Shaping a minibinder against the small subunit of exodeoxyribonuclease 7

A phenylalanine stands out from a leucine-rich helical surface on the small subunit of exodeoxyribonuclease 7 from the Cyanobacteriota/Melainabacteria group. That surface, bordered by glutamates and lysines, is the target of a 92-residue minibinder. Every structure and outcome described here is computed, and none rests on a binding measurement.

The target sequence is: MAKASEKPTFTEASNALEDTLNRLKSGNTPLEESLELFEQGVAHLKVCQSLLNGAKGKVEALVKTLGDDGQFVTEAFDEDA

The starting binder is: SAEALLAAVREAAERASRLAVAFIRAVKRWIERQMKLGLLGRESPSFRQIHDNLTEIDERLKLESVSEERQEKIEGALEELERVIRRWKKAR

In silico complex, binder last:
Amino acid sequence: MAKASEKPTFTEASNALEDTLNRLKSGNTPLEESLELFEQGVAHLKVCQSLLNGAKGKVEALVKTLGDDGQFVTEAFDEDA
Amino acid sequence: SAEALLAAVREAAERASRLAVAFIRAVKRWIERQMKLGLLGRESPSFRQIHDNLTEIDERLKLESVSEERQEKIEGALEELERVIRRWKKAR
Repeated sequence: MAKASEKPTFTEASNALEDTLNRLKSGNTPLEESLELFEQGVAHLKVCQSLLNGAKGKVEALVKTLGDDGQFVTEAFDEDA
Repeated sequence: SAEALLAAVREAAERASRLAVAFIRAVKRWIERQMKLGLLGRESPSFRQIHDNLTEIDERLKLESVSEERQEKIEGALEELERVIRRWKKAR
């Protein structure tokens, strides 16, 4: 199928990672399934981090646009006087 | 509001950190089980090195929240684990 899957939300990715953990913890996971779960876990962690980085950037941009006392700007760019 | 969004981002980061630590520990326990069962053969030293690397990452995560640098270190260690598992399967 040529359609790429949609990028999951943070809730979807973190729930998927938790499901992956629960399957690993079951104790009877075959080697091949364990490898898939490791790969899936890494992929889910990457998605979570990507979404957090994106959200953090949007918050920083919003605060900068609003001119919030310059404290955020001071932390990021040291522009406060 | 910007404050509500910031709080939501903070809570998400905390959950991601807890899940990353739990995932690292699950991988370490899996390696320990394989070593205890004697199933790793010639790859035992490689799995031990990966376990040591994951232990170091686990110790650092206790001190800091999850970051992009730490995610890259986790991914690198797990990619090495994948390579070792493939060699082990081929040798069986």

The phenylalanine is target Phe38, and in the starting model it meets Phe23, Val27 and Trp30 of binder helix 1, along with Leu81 and Ile85 of binder helix 3. Each design below mutates the current lead, meaning the best binder so far, and is judged against it. The starting binder is the first lead.

The first design combines R15E and V27I in helix 1, and the modelled interface deteriorates. Binder Arg15 rests on target Ser14, hydrogen-bonds to Asn15 and forms a salt bridge with Glu18, whereas the glutamate only grazes target Phe10. Isoleucine at 27 keeps the contact with target Phe38. The charge reversal is the likelier cause, although neither mutation is tested alone.

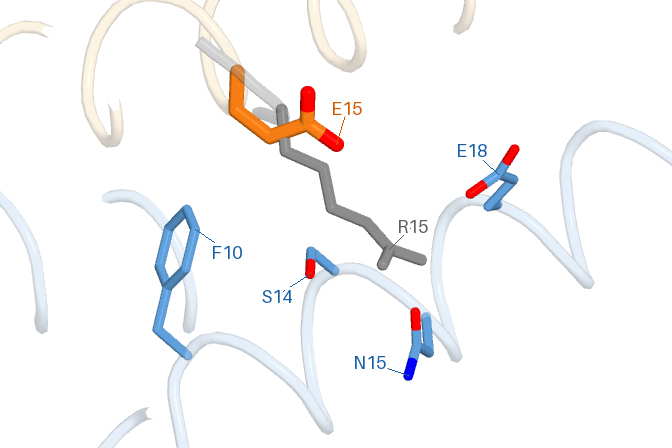
R15E beside target Phe10, Ser14, Asn15 and Glu18, with the old side chain gray, the new one orange and target residues blue. Dashes in these pictures mark polar contacts in a single prediction; only those that persist from model to model count as bonds in the text.

With E68D and I85R in helix 3, the modelled interface also deteriorates. Position 68 hardly reaches the target in either form. Binder Ile85 lies against target Leu35 and Phe38; arginine keeps Leu35 but exchanges Phe38 for a salt bridge with Glu39. The bridge from binder Lys89 to target Glu32 disappears as well.

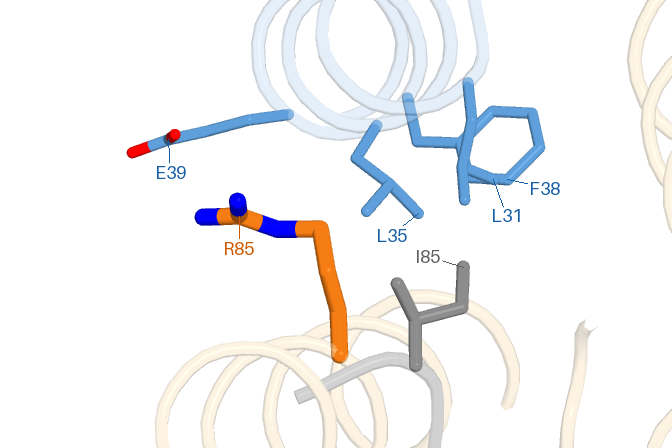
I85R with target Leu31, Leu35, Phe38 and Glu39.

L6Q, F23Y and E82D together make the modelled interface deteriorate. Binder Gln6 still touches target Val59. At 23, tyrosine gains a hydrogen bond to the backbone of target Phe38 but loses Leu45. The shorter acid at 82 gives up packing on target Leu35 and Glu39 while staying near the latter's negative charge. Any of these changes could contribute.

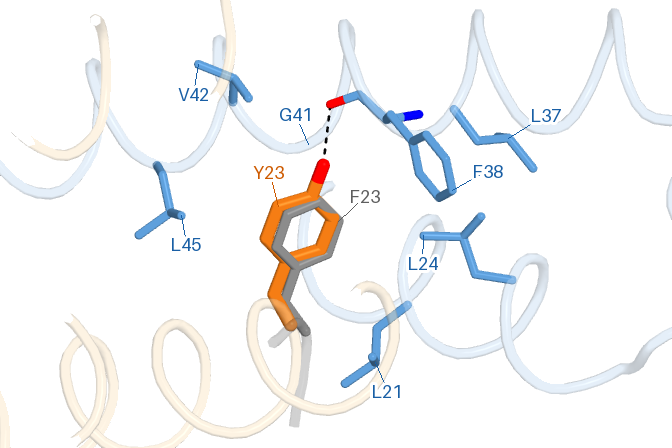
F23Y among target Leu24, Phe38, Gly41 and Leu45.

When F23Y is made alone, the modelled interface deteriorates sharply. Binder Phe23 sits among target Leu17, Leu24, Phe38, Gly41 and Leu45, and with tyrosine the binder cannot be placed reliably. Glycine leaves a hollow on a helix that a ring can fill, and an added hydroxyl is probably costly to bury there. Why the preceding triple mutant suffers less is unclear.

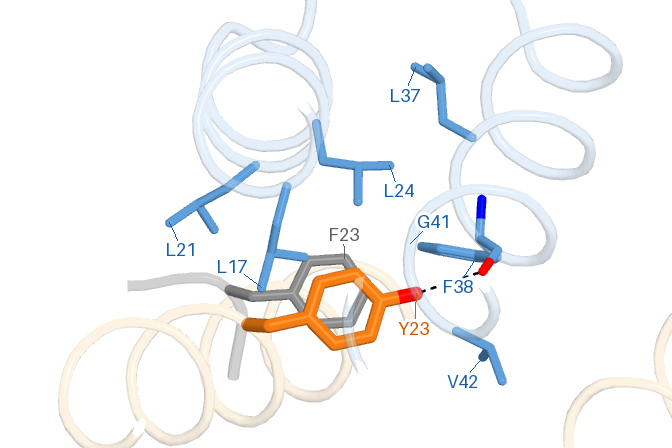
F23Y with target Leu17, Leu21, Leu24, Phe38 and Gly41.

I85R on its own causes the modelled interface to deteriorate. The binder shifts, and the arginine now lies against target Phe38 and Glu39, without a salt bridge and without Leu35. In both arginine designs, part of the isoleucine's hydrophobic contact is lost, which suggests that this spot prefers a nonpolar side chain.

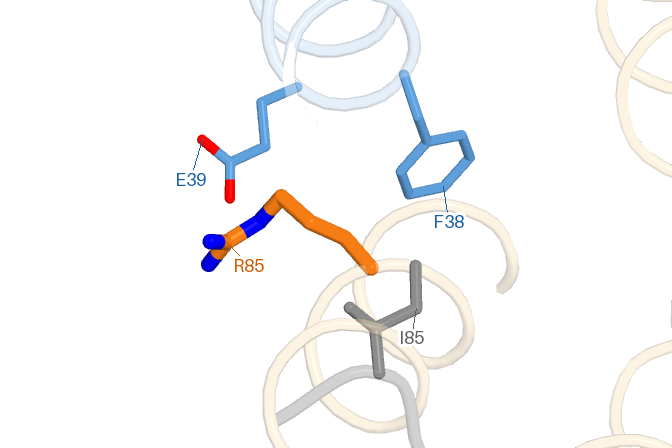
I85R near target Phe38 and Glu39, with the old binder laid onto the new pose.

The pair R33Q and A91S leaves the modelled interface essentially unchanged. Neither position, in helices 1 and 3 respectively, holds a lasting contact with the target before or after. The binder shifts, with gains and losses elsewhere that apparently balance, and the mutations are not kept.

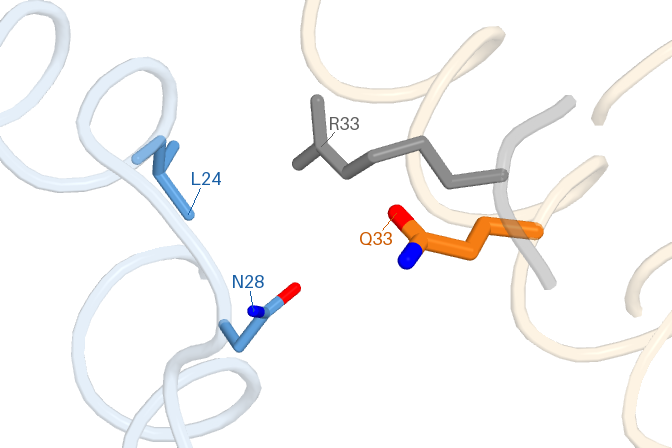
R33Q with target Leu24 and Asn28.

Under V27T, R33M and E75W, the modelled interface deteriorates. Threonine at 27 still meets target Phe38, though with a more polar surface, and position 33 stays out of contact. At 75, tryptophan lies on target Leu45 and Gln49 instead of Lys46. Nearby binder residues Gln71, Leu78 and Leu81 lose contacts, so the bulky ring may disturb the seating of helix 3.

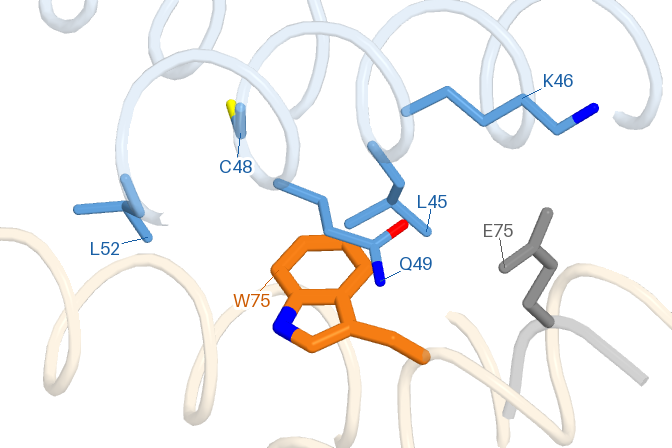
E75W near target Leu45, Lys46 and Gln49, with the old binder superposed on the new pose.

The next design carries A2M, F23T and L78Y, and its modelled interface deteriorates severely. In the current lead, still the starting binder, Ala2 touches target Leu62, Phe23 occupies the hollow at target Gly41, and Leu78 meets target Val42. The mutant has no dependable pose to inspect. Loss of the ring at 23 is a plausible cause, but cannot be separated from the other mutations.

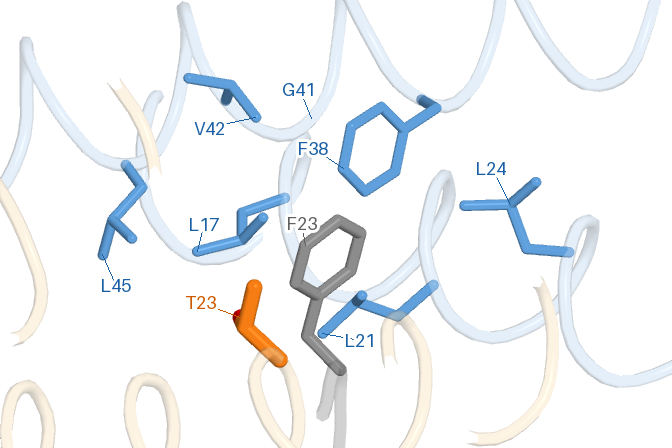
F23T with target Leu17, Leu24, Phe38, Gly41 and Leu45.

With A26V and Q71I, the modelled interface improves. In helix 1, Ala26 reaches only target Leu24, while valine also reaches Leu21 and Lys25. In helix 3, isoleucine at 71 adds target Leu45 and Lys46 to the glutamine's contact with Gln49. Both branched side chains appear to extend the packing onto leucines and the aliphatic stems of lysines, though their separate shares are unknown. This design becomes the current lead.

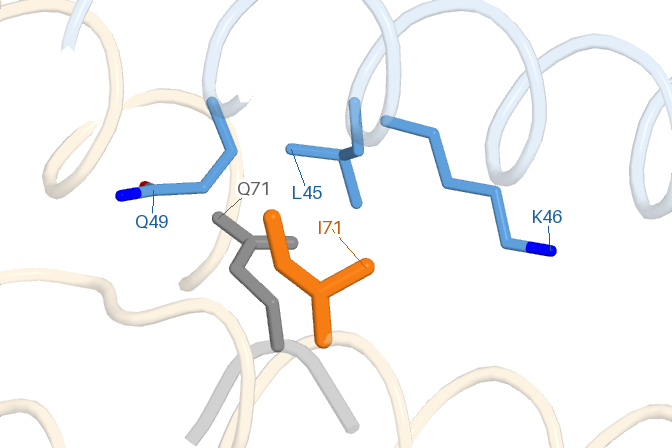
Q71I beside target Leu45, Lys46 and Gln49.

W88L follows, near the end of helix 3, and the modelled interface improves again. The tryptophan touches target Leu31, whereas the leucine settles against target Leu35 and Phe38. A smaller hydrophobic side chain evidently can do better, perhaps because it fits more closely between the helices. The mutation joins A26V and Q71I in the current lead.

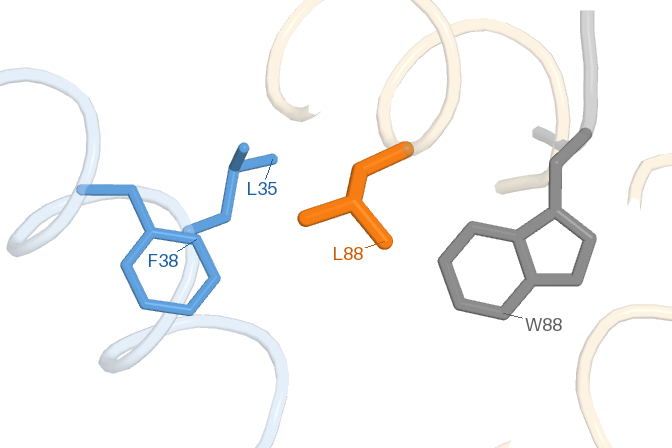
W88L with target Leu35 and Phe38, the old binder overlaid on the new pose.

After W30M in helix 1, the modelled interface deteriorates greatly. Binder Trp30 spans target Leu31 and Phe38, and with methionine no trustworthy arrangement of the complex emerges. Hydrophobicity alone seems insufficient here, since a flexible chain offers little of the broad, rigid face of an indole.

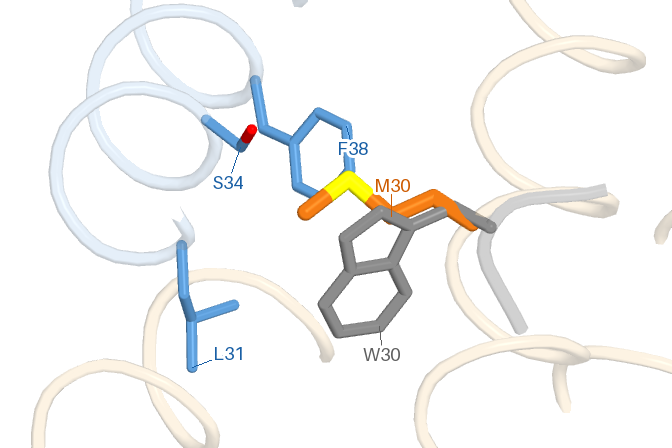
W30M with target Leu31, Ser34 and Phe38.

Pairing V9I with L19A in helix 1 makes the modelled interface deteriorate steeply. Isoleucine at 9 keeps target Ala55 and adds Lys56, Val73 and Phe77. Alanine at 19 retains target Leu17 but no longer reaches Ser14 or Glu18, and helix 3 loses some contacts too. Removing the leucine's bulk may outweigh the new packing, although the isoleucine could itself be disruptive.

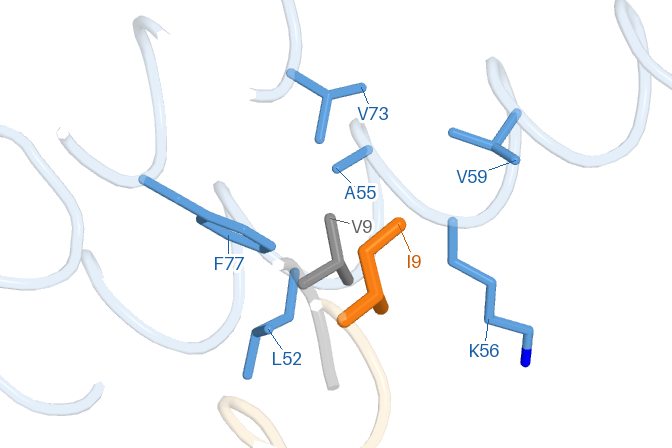
V9I among target Ala55, Lys56, Val73 and Phe77.

The combination of F23Y, E68P and E82D brings a large deterioration of the modelled interface. In the current lead, binder Glu68 and Glu82 form salt bridges with target Lys56 and Lys46, respectively. The mutant cannot be positioned with confidence. Tyrosine at 23 had that effect alone in the starting binder, and a proline in helix 3 may add strain.

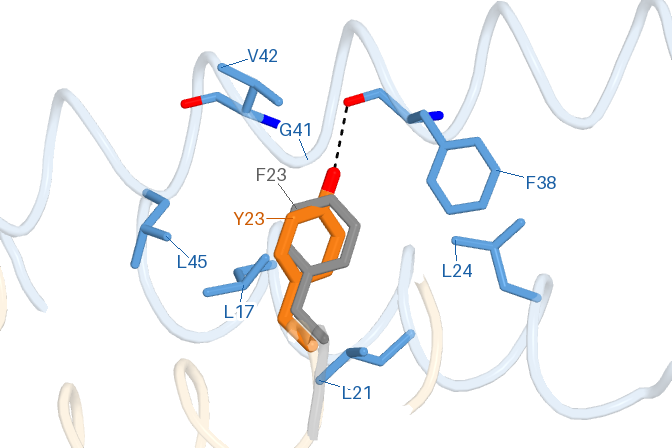
F23Y with target Leu17, Leu21, Phe38, Gly41 and Val42.

L5A and E82D shorten side chains in helices 1 and 3, and the modelled interface deteriorates markedly. Alanine at 5 loses the leucine's hold on target Val59, and neighbouring binder Ala2 leaves target Leu62. Aspartate at 82 preserves the salt bridge with target Lys46 but stops packing against it and Val42. Lost packing at either site could be responsible.

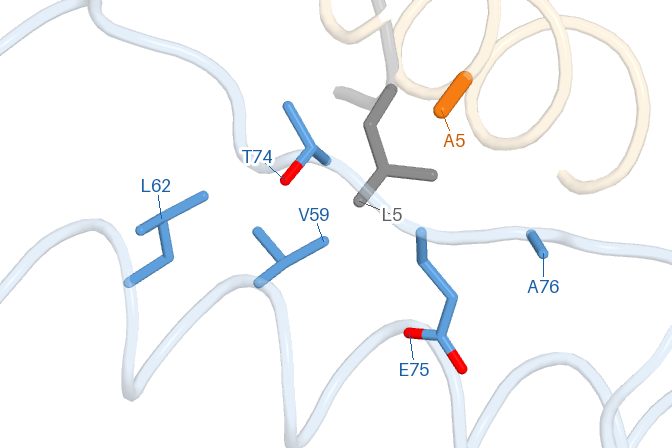
L5A near target Val59 and Leu62.

With F23L alone, the modelled interface deteriorates. Leucine maintains the contacts with target Leu21, Gly41 and Val42, but falls short of Leu17 and Phe38. Taken with the tyrosine and threonine designs, this suggests that the hollow favors a side chain that is both large and wholly nonpolar.

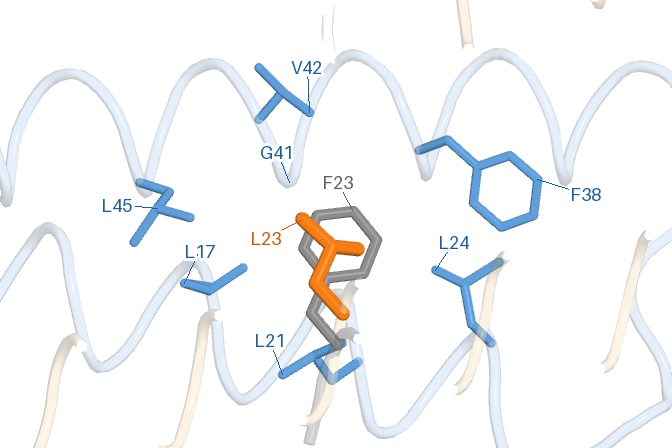
F23L among target Leu17, Leu21, Phe38, Gly41 and Val42.

The modelled interface also deteriorates with A12L in helix 1. Alanine and leucine both touch target Phe10, so the added bulk finds no new partner, while binder Leu78 loses target Gln49. Crowding is possible, but the contacts do not really explain the result.

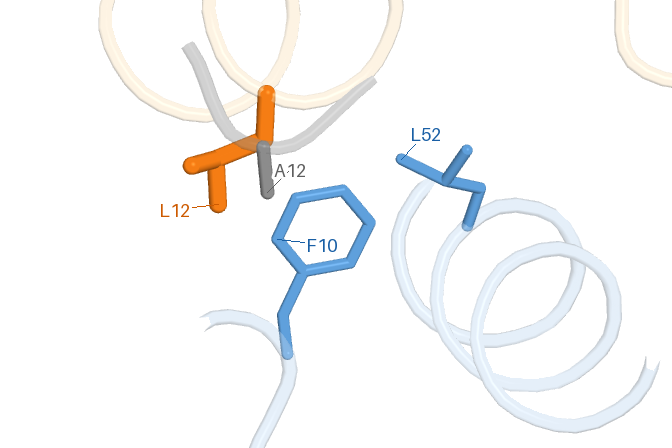
A12L with target Phe10 and Leu52.

E11R, R70V and L78V are introduced together, and the modelled interface improves. Positions 11 and 70 have no persistent target contact in either form. Binder Leu78 lies on target Val42, Leu45, Lys46 and Gln49, whereas valine, in a shifted pose, meets Phe38 and Val42. Binder Phe23 and Ile71 now take up target Leu45. The smaller residue may let the helices reseat, though indirect effects of the other mutations cannot be excluded. All three pass into the current lead.

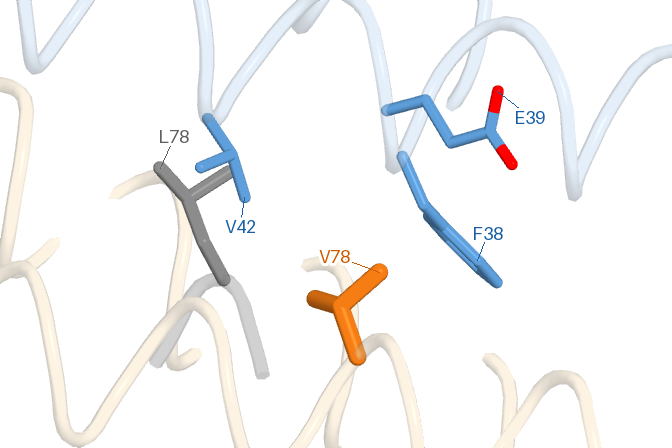
L78V near target Phe38, Glu39 and Val42, with the old binder laid onto the new pose.

When helix 3 receives V78Q, E82R and I85W, the modelled interface deteriorates. Glutamine at 78 keeps target Phe38 and Val42 and adds Glu39. Arginine at 82 turns a like-charge approach to target Glu39 into a salt bridge, and tryptophan at 85 retains target Leu31 and Leu35. These local contacts look favorable, so the cost may lie in placing an amide on a hydrophobic patch, or in binder Trp30 losing target Phe38.

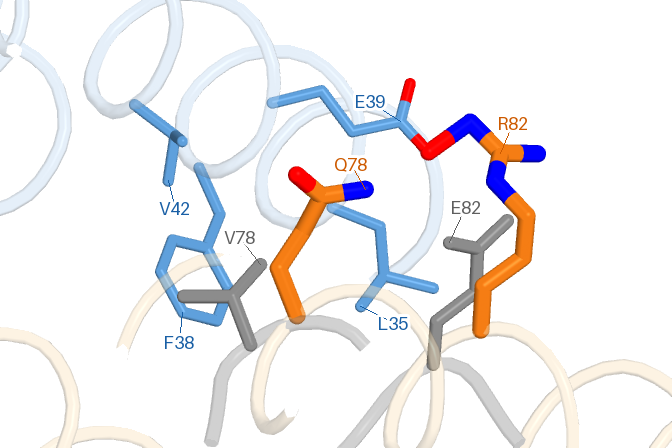
V78Q and E82R with target Leu35, Phe38, Glu39 and Val42.

With L6E and K89R, the modelled interface holds about steady. Glutamate at 6 touches target Val59 as the leucine does. Arginine at 89 conserves the salt bridge with target Glu32 and adds packing on it and Leu31. The pair brings no clear net benefit and is not carried forward.

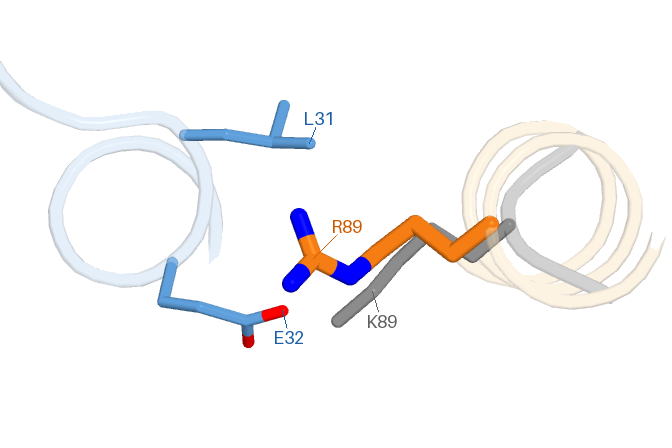
K89R beside target Leu31 and Glu32.

The best design overall therefore carries E11R, A26V, R70V, Q71I, L78V and W88L. Its interface is predicted with confidence and is greatly improved over that modelled for the starting binder.

Its sequence is: SAEALLAAVRRAAERASRLAVAFIRVVKRWIERQMKLGLLGRESPSFRQIHDNLTEIDERLKLESVSEEVIEKIEGAVEELERVIRRLKKAR

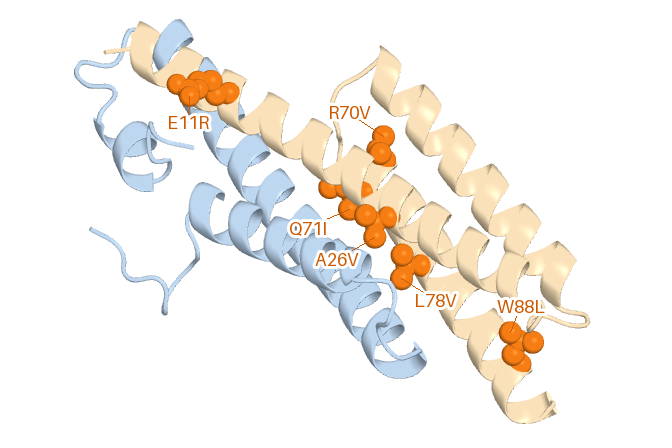
The final complex, with the target pale blue, the binder pale orange and side chains that differ from the start as orange spheres.

The predictions favor a binder that covers the hydrophobic surface around target Phe38 with large rings from helix 1 and aliphatic side chains from helix 3. The clearest preferences are for phenylalanine at binder position 23, over target Gly41, and tryptophan at 30, across target Leu31 and Phe38. Around them, the favored set is Val26, Ile71, Val78, Ile85 and Leu88, although the first three arrive only in combinations and Leu88 has no steady target contact in the final pose. Further along helix 1, alanine is preferred to leucine at 12, and combined mutations suggest keeping Leu5 and Leu19. At the edges, the models favor retaining positive residues at binder positions 15 and 89, opposite target Glu18 and Glu32.

The same predictions argue against a hydroxyl or a smaller side chain at 23, methionine at 30 and arginine at 85. Aspartate at 82 appears only in designs that deteriorate, though never alone. More generally, they favor preserving close nonpolar packing around target Phe38 over gaining a salt bridge to neighbouring Glu39.